# A nanobody against a PepSY-like domain

The surface this nanobody covers, on a PepSY-like domain-containing protein from Pontibacter sp. 172403-2, takes in a helix, the loop that follows it, and neighbouring strands and turns. All structures and outcomes here come from computation, and none has been measured in an experiment.

Target: MSVSFTSCQGEDVAPQDVPSVVTNTLMSAFPNATDLDWEKKNGSYEADFDIDTVDYEALLDASGKMLQVKHEITEVQLPETVKNTISQNYKDTRIDDAEMVEKGSDKYYQVELESSGPDQKLVFSADGVVQTDISYWD

Starting nanobody: EVQLVESGGGLVQAGESLRLSCAASGSISGISVMGWYRQPPGKQREGVAAILSAGTANYAESVKGRFAISKANAKNTVYLQMNSLRPEDTAVYYCKVIQGSDHYWGQGTQVTVSS

Computed backbone of the complex, before any changes:
């Protein structure tokens, strides 16, 4: 097997090795970011940072265009539509992780569900509809 | 190309409020971030607040709880409501937008807060 998860999944990047156009976009969008770390991921750059103790991630292409942004949220912060779908269609699960993802003007909700079986990673629209064509952003 | 016009600056006393506006025009589709920066006298320009296309807003710690950023998408306009102003908020305030990989700045509007 020749697949390397490190070369496909992201590699730590020193701040000086991030293109300035990428860093400039991030700092313009998040002037209060702290604890900033970078990875290079499939020719793009992923930033991990905090805003007021909340974990954020942003994905930017090499030209400095912001592609998507996510941050952790609590279960209370999920739309009721999403929670209703989980309670109805994913019985006997517990919400282990929840994130709100912004991609352009669109919002999605990523949820990791814990159960006695394998954990499930789901993407929801704001209307509570499971999105099968949108990959979960780890 | 995006053109930005700021307005709403002025001279106020400490504790008062001001509302800044920044209207974007030209080739405005695809703007992903709109925000405000300021340059206090004798200091470097610093970020104040930014708002993403989907509405998430971020603030510098020094203004959190006092300033509020908002936008009117139909007008391609971003606003900064500045409440409880302090003398240290005195600065030239600049609007900034990001469109794809392009960064655009306004000309700036002066805000002066007297004690």
């Amino acid at each position: 097997m020749s697949v390397s998860f490190t070369s496909c999944q992201g590699e730590d990047v020193a701040p000086q090795d991030v293109p300035s156009v990428v860093t400039n976009t991030l700092m313009s969008a998040f002037p209060n970011a702290t604890d900033l770390d970078w990875e290079k991921k499939n020719g793009s750059y992923e930033a991990d940072f905090d805003i007021d103790t909340v974990d954020y991630e942003a994905l930017l292409d090499a030209s400095g265009k912001m592609l998507q942004v996510k941050h952790e949220i609590t279960e209370v912060q999920l739309p009721e539509t999403v929670k209703n779908t989980i309670s109805q269609n994913y019985k006997d699960t517990r919400i282990d992780d929840a994130e709100m993802v912004e991609k352009g003007s669109d919002k999605y909700y990523q949820v990791e569900l814990e159960s006695s079986g394998p954990d499930q990673k789901l993407v929801f629209s704001a209307d509570g509809v499971v999105q099968t064509d949108i990959s979960y952003w780890d | 190309e995006v053109q930005l016009v700021e307005s709403g600056g002025g001279l106020v006393q400490a504790g008062e409020s001001l509302r800044l506006s920044c209207a974007a025009s030209g080739s405005i589709s695809g703007i992903s971030v709109m925000g405000w920066y300021r340059q206090p006298p004798g200091k470097q320009r610093e970020g104040v607040a930014a708002i993403l296309s989907a509405g998430t807003a971020n603030y510098a710690e020094s203004v959190k709880g006092r300033f509020a950023i908002s936008k009117a998408n139909a007008k391609n306009t971003v606003y900064l409501q500045m409440n409880s102003l302090r003398p240290e908020d005195t600065a030239v305030y600049y609007c900034k937008v990001i469109q794809g990989s392009d960064h655009y700045w306004g000309q700036g509007t002066q805000v002066t807060v007297s004690s």

Numbering runs sequentially along each chain, without an antibody scheme. At the start, the binder's CDR3 lies against the target helix at N24, T25 and S28, while CDR2 stretches from the target's A29 and F30 to its strand residues V69 and E102. Each round makes one or more swaps in the incumbent, the best binder so far.

## CDR2 and the target's strands

Round 1 makes the swap L52R in CDR2, where the leucine rests on target V69. Predicted binding is improved, and R52 is carried forward. The arginine lies against target F30 and forms a salt bridge with E102. That charge pairing probably outweighs the loss of a hydrogen bond from binder N58 to the backbone of target A29.

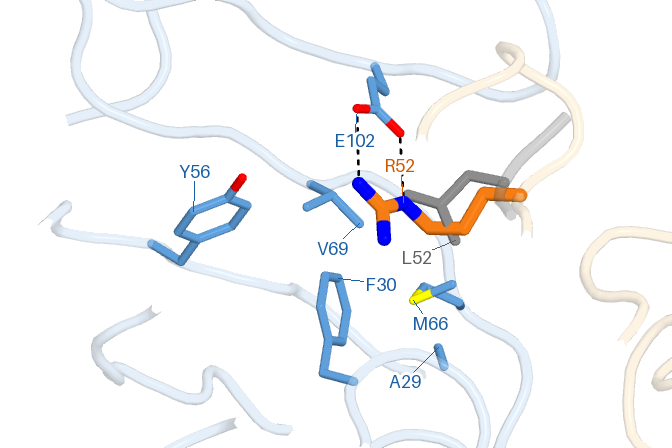
L52R near target F30, V69 and E102, with the old side chain gray, the new one orange and target residues blue. These views use one predicted model apiece and draw its polar contacts as dashes; the description keeps to bonds found in a majority of the models.

Round 2 tries G55H at a CDR2 glycine that has no lasting contact with the target. The variant ranks far worse. The histidine finds no partner either, and binder S53 loses its hydrogen bond to the backbone of target G104. The side chain may disturb the loop while offering nothing in return.

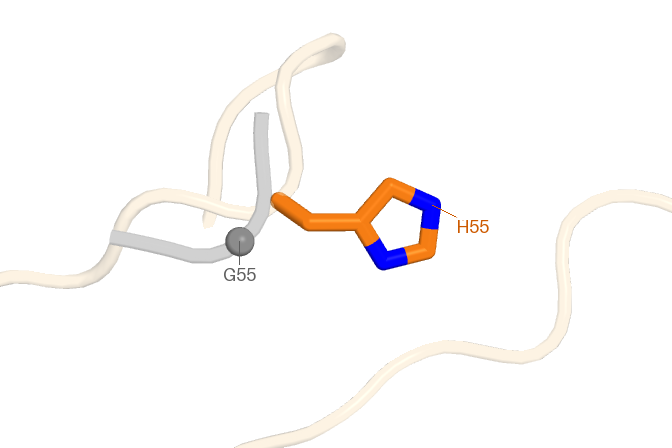
G55H, with no target residue near enough to be drawn.

Round 3 pairs R52I with A57F, replacing the arginine that engages target F30 and E102 and a CDR2 alanine that stays clear of the target. The calculation strongly disfavors the pair and yields no reliable complex. Losing the salt bridge is a plausible cause, though the two swaps cannot be separated here.

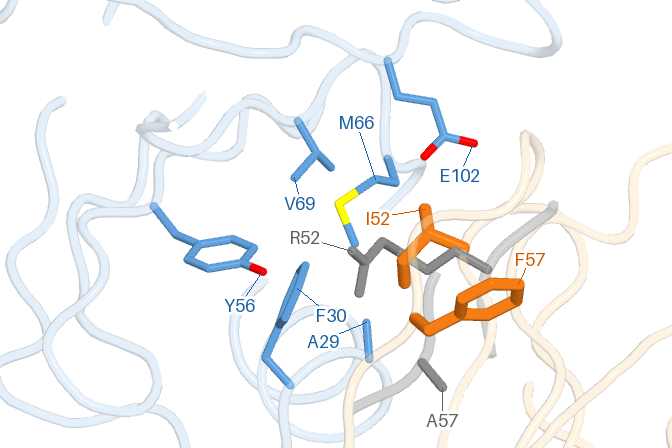
R52I and A57F, with target F30, Y56, M66 and E102 among the residues shown.

## The helix and the edges of the site

Round 4 combines A50L in CDR2 with I98Q in CDR3, whose original residues sit on the target helix at A29 and T25, respectively. Predicted binding is sharply reduced, and the binder's placement becomes uncertain. Leucine may crowd the helix, or glutamine may be too polar to replace the isoleucine.

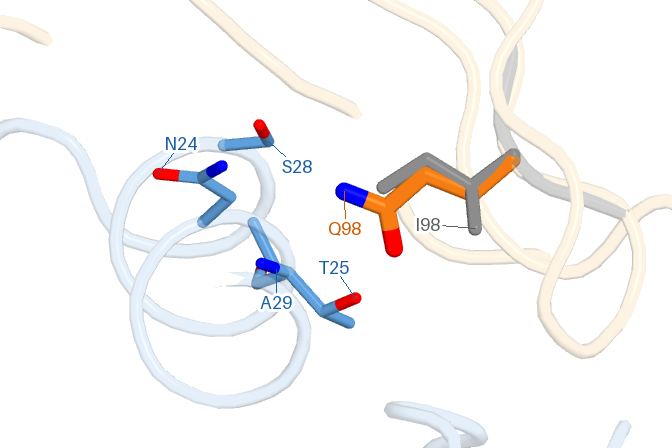
I98Q beside target T25 and S28, with the variant laid onto the earlier design's pose.

Round 5 brings T56I, I98L and S101Y. The threonine hydrogen-bonds to target E102, the isoleucine touches T25 and the serine touches S63. This variant is expected to be a much weaker binder. L98 and Y101 keep the same partners, although binder H103 stops packing against T25. I56 meets target M100, E102 and K107 but has no hydroxyl to offer the carboxylate, which may account for part of the decline.

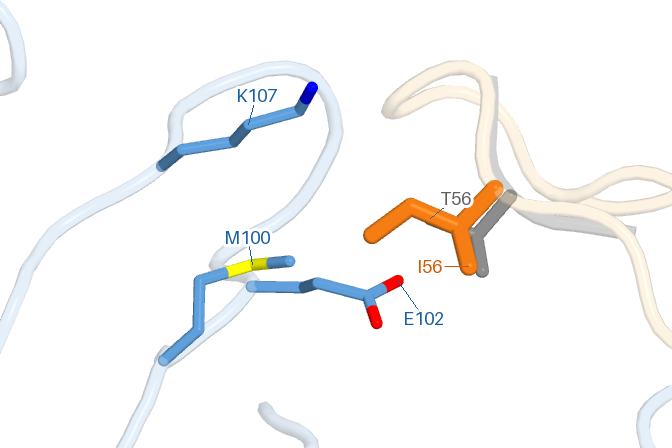
T56I among target M100, E102 and K107.

Round 6 tests S53Y, replacing the CDR2 serine that hydrogen-bonds to the backbone of target G104. The swap is predicted to impair binding severely. The tyrosine leans on target S105, while the hydrogen bond and binder A54's contact with S105 both disappear. In this setting the ring seems to trade a specific bond for peripheral packing.

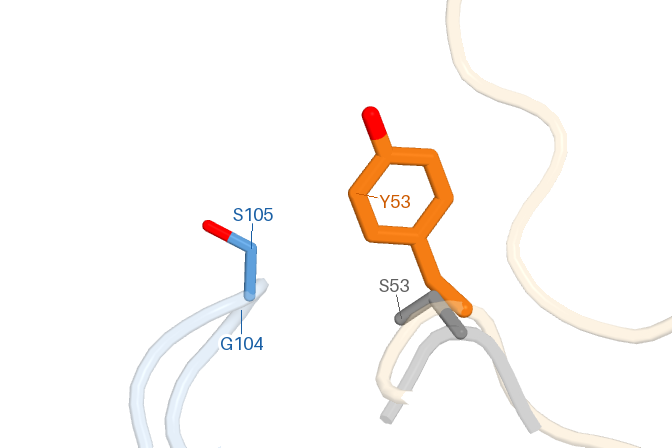
S53Y next to target G104 and S105.

Round 7 joins A50G, R52Y and G100S. The alanine touches target A29, the arginine engages F30 and E102, and the CDR3 glycine only grazes G64 and K65. The result ranks far below the incumbent, with no dependable binding geometry. Removing both the salt bridge and a methyl group against the helix could be responsible, but no single swap can be blamed.

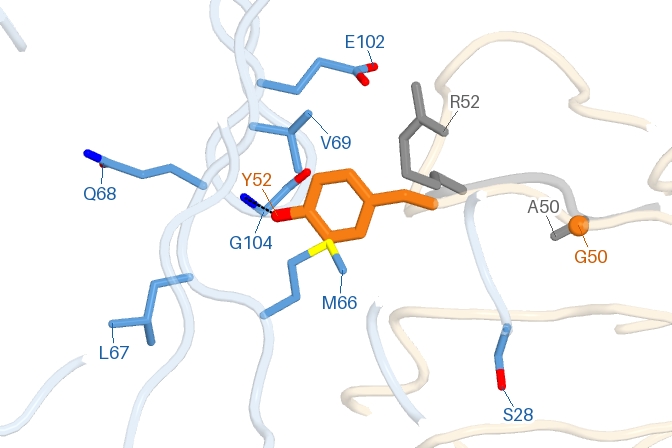
R52Y and A50G, shown with target S28, M66, V69 and E102.

Round 8 makes H103T in CDR3, where the histidine lies on target N24 and T25 and hydrogen-bonds to the latter. Predicted binding is essentially unchanged, so the incumbent stays. T103 and binder K96 now hydrogen-bond to N24, and R52 reaches target A29. Binder Y37 loses its packing on target S28, and S53 its bond to G104, so gains and losses appear to cancel.

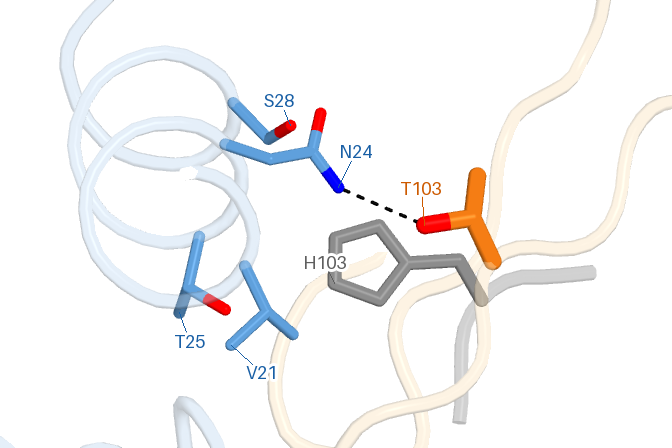
H103T beside target V21, N24, T25 and S28.

## CDR2 between target F30 and E102

Round 9 combines R52I, S53L and A57F. The arginine engages target F30 and E102, the serine bonds to the G104 backbone, and the alanine has no steady partner. The calculation favors this variant, and all three swaps enter the incumbent.

I52 now nestles against target A29, F30 and M66, L53 covers M66, Q68, V69 and E102, and F57 merely brushes Y56. The backbones of binder A54 and G55 gain hydrogen bonds to E102, while some contacts of binder Y37 and A50 with the helix give way. Only S53L distinguishes this design from round 3, so the leucine makes the difference in this background. It probably seats the loop on the strands, where nonpolar packing and backbone bonds can replace the salt bridge.

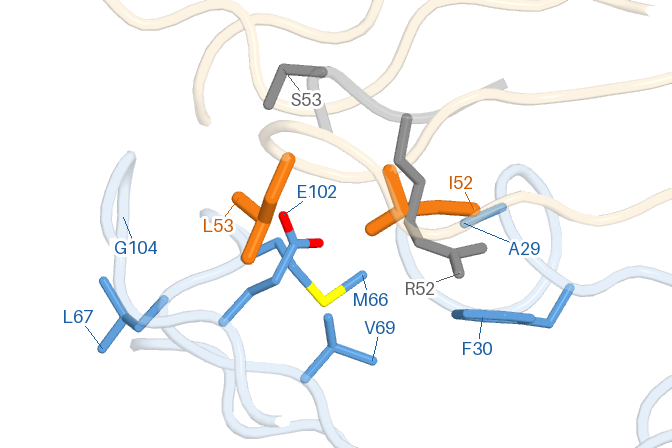
R52I and S53L against target A29, F30, M66, V69 and E102.

Round 10 introduces L53A and N58S. The leucine covers the strand patch around target V69, and the asparagine touches F30 and hydrogen-bonds to N32 and the A29 backbone. Predicted binding is greatly reduced, and no trustworthy pose emerges. Both replacements are shorter, and either may fall short of its partners.

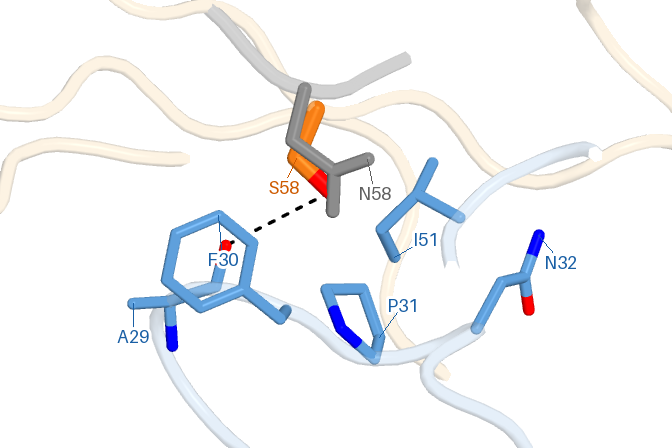
N58S near target A29, F30, P31 and N32.

Round 11 returns to G55H, now at a glycine whose backbone hydrogen-bonds to target E102. The variant is expected to be a stronger binder and becomes the incumbent. H55 keeps that bond, packs against target E102 and K107, and hydrogen-bonds to the S105 backbone. Binder Y37 also regains its packing on target S28. The contrast with round 2 suggests that the remodelled loop has brought partners within the histidine's reach.

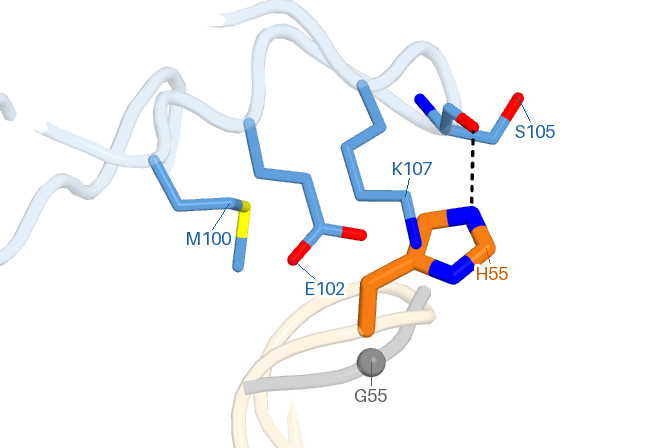
G55H with target M100, E102, S105 and K107.

Round 12 makes S32I in CDR1 along with I52L and L53S. All three original residues touch target M66, with I52 also on A29 and F30, and L53 on Q68, E102 and G104. The design ranks much worse and cannot be placed with confidence. A small residue at 53 is the likeliest culprit, given rounds 3 and 9, though the other swaps may contribute.

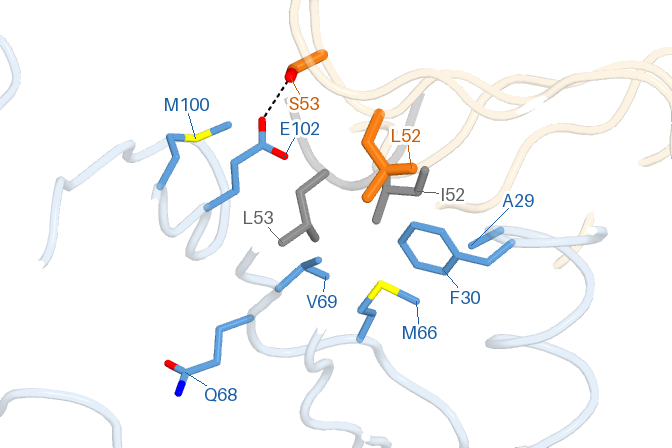
I52L and L53S facing target A29, F30, M66, Q68 and V69.

Round 13 tries I52F alone, at the isoleucine lodged against target A29, F30 and M66. It is predicted to impair binding greatly, leaving no credible complex. The space apparently accommodates an aliphatic side chain more readily than a broad, rigid ring.

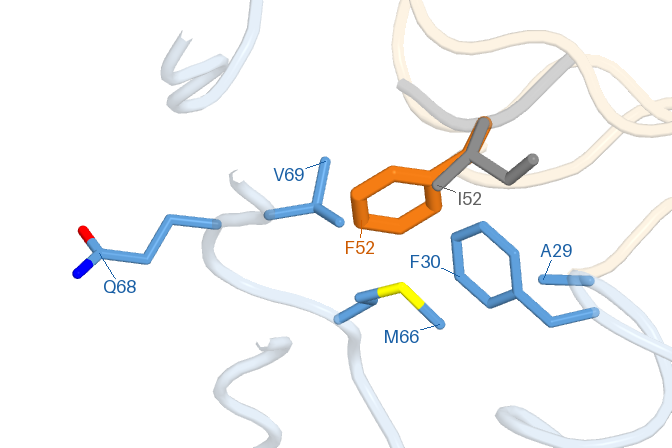
I52F near target A29, F30 and M66.

## The CDR1 and CDR3 flanks with CDR2

Round 14 pairs M34W, at a CDR1 methionine without steady target contact, with L53F, at the leucine on target M66, Q68, E102 and G104. Predicted binding is improved, and both swaps are kept. F53 retains those partners and adds target L67 and V69, whereas W34 stays off the target. Binder A54 and H55 let go of target S105, and binder S101 shifts from V21 to S63.

Broader nonpolar packing is the likely benefit, though an indirect effect of W34 cannot be excluded. The tyrosine of round 6 carried a hydroxyl and sat beside R52, which may explain why that ring fared differently.

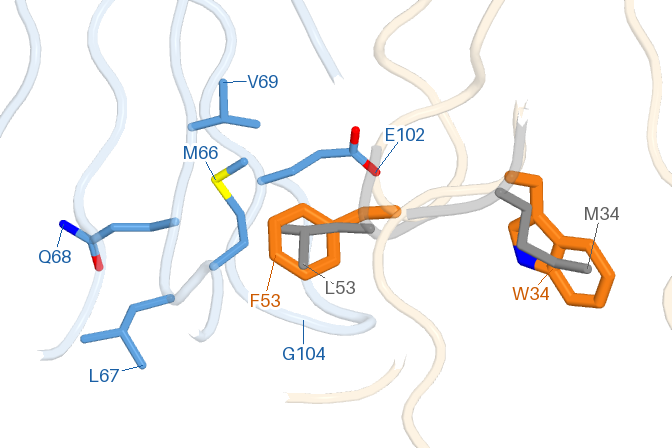
L53F and M34W, with target M66, L67, Q68, V69, E102 and G104.

Round 15 combines F57V and K96R. The phenylalanine only skims target Y56, and the CDR3 lysine hydrogen-bonds to S28. The pair is strongly disfavored by the calculation. V57 and R96 make the same contacts as their predecessors, and binder N58 loses its hydrogen bond to target N32. So small a change in contacts does not explain so large a drop.

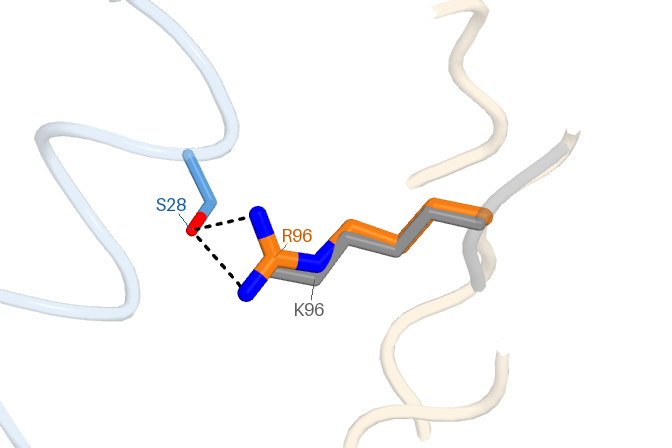
K96R beside target S28.

## What the target asks of a binder

The best design overall is that of round 14, which ranks far better than the start and has a confidently predicted interface. It differs from the start by M34W, L52I, S53F, G55H and A57F.

Final nanobody: EVQLVESGGGLVQAGESLRLSCAASGSISGISVWGWYRQPPGKQREGVAAIIFAHTFNYAESVKGRFAISKANAKNTVYLQMNSLRPEDTAVYYCKVIQGSDHYWGQGTQVTVSS

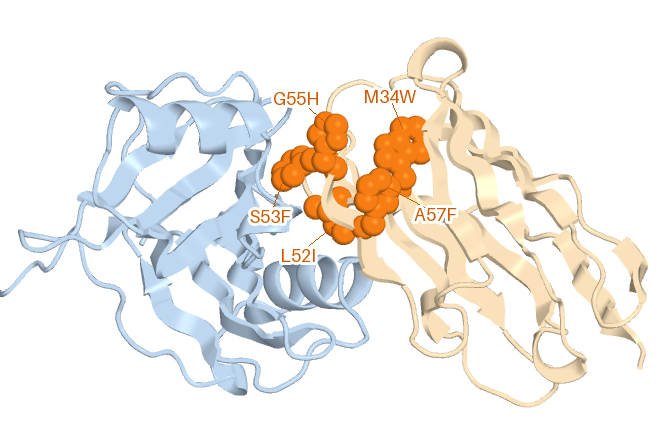
The final complex, with the target pale blue, the binder pale orange and the side chains that differ from the start as orange spheres.

The predictions favor an interface carried by CDR2. Binder position 52 suits isoleucine against target A29 and F30, provided 53 supplies a large nonpolar side chain, leucine or phenylalanine, over target M66 to V69. With serine at 53, arginine at 52 is preferred. Target E102 calls for hydrogen-bond donors, supplied by the binder's backbone at 54 to 56 and by T56. Histidine at 55 helps once the loop is seated there.

The best design also keeps binder N58 against the target's F30 and N32, Y37 and K96 bonded to S28, and I98 on T25. The predictions warn against an aromatic ring at 52, a small residue at 53 beside I52, and bulky additions that find no partner. Changes at binder 50, 56, 58, 96 and 98 also deserve caution, although they were disfavored only in combination with other swaps.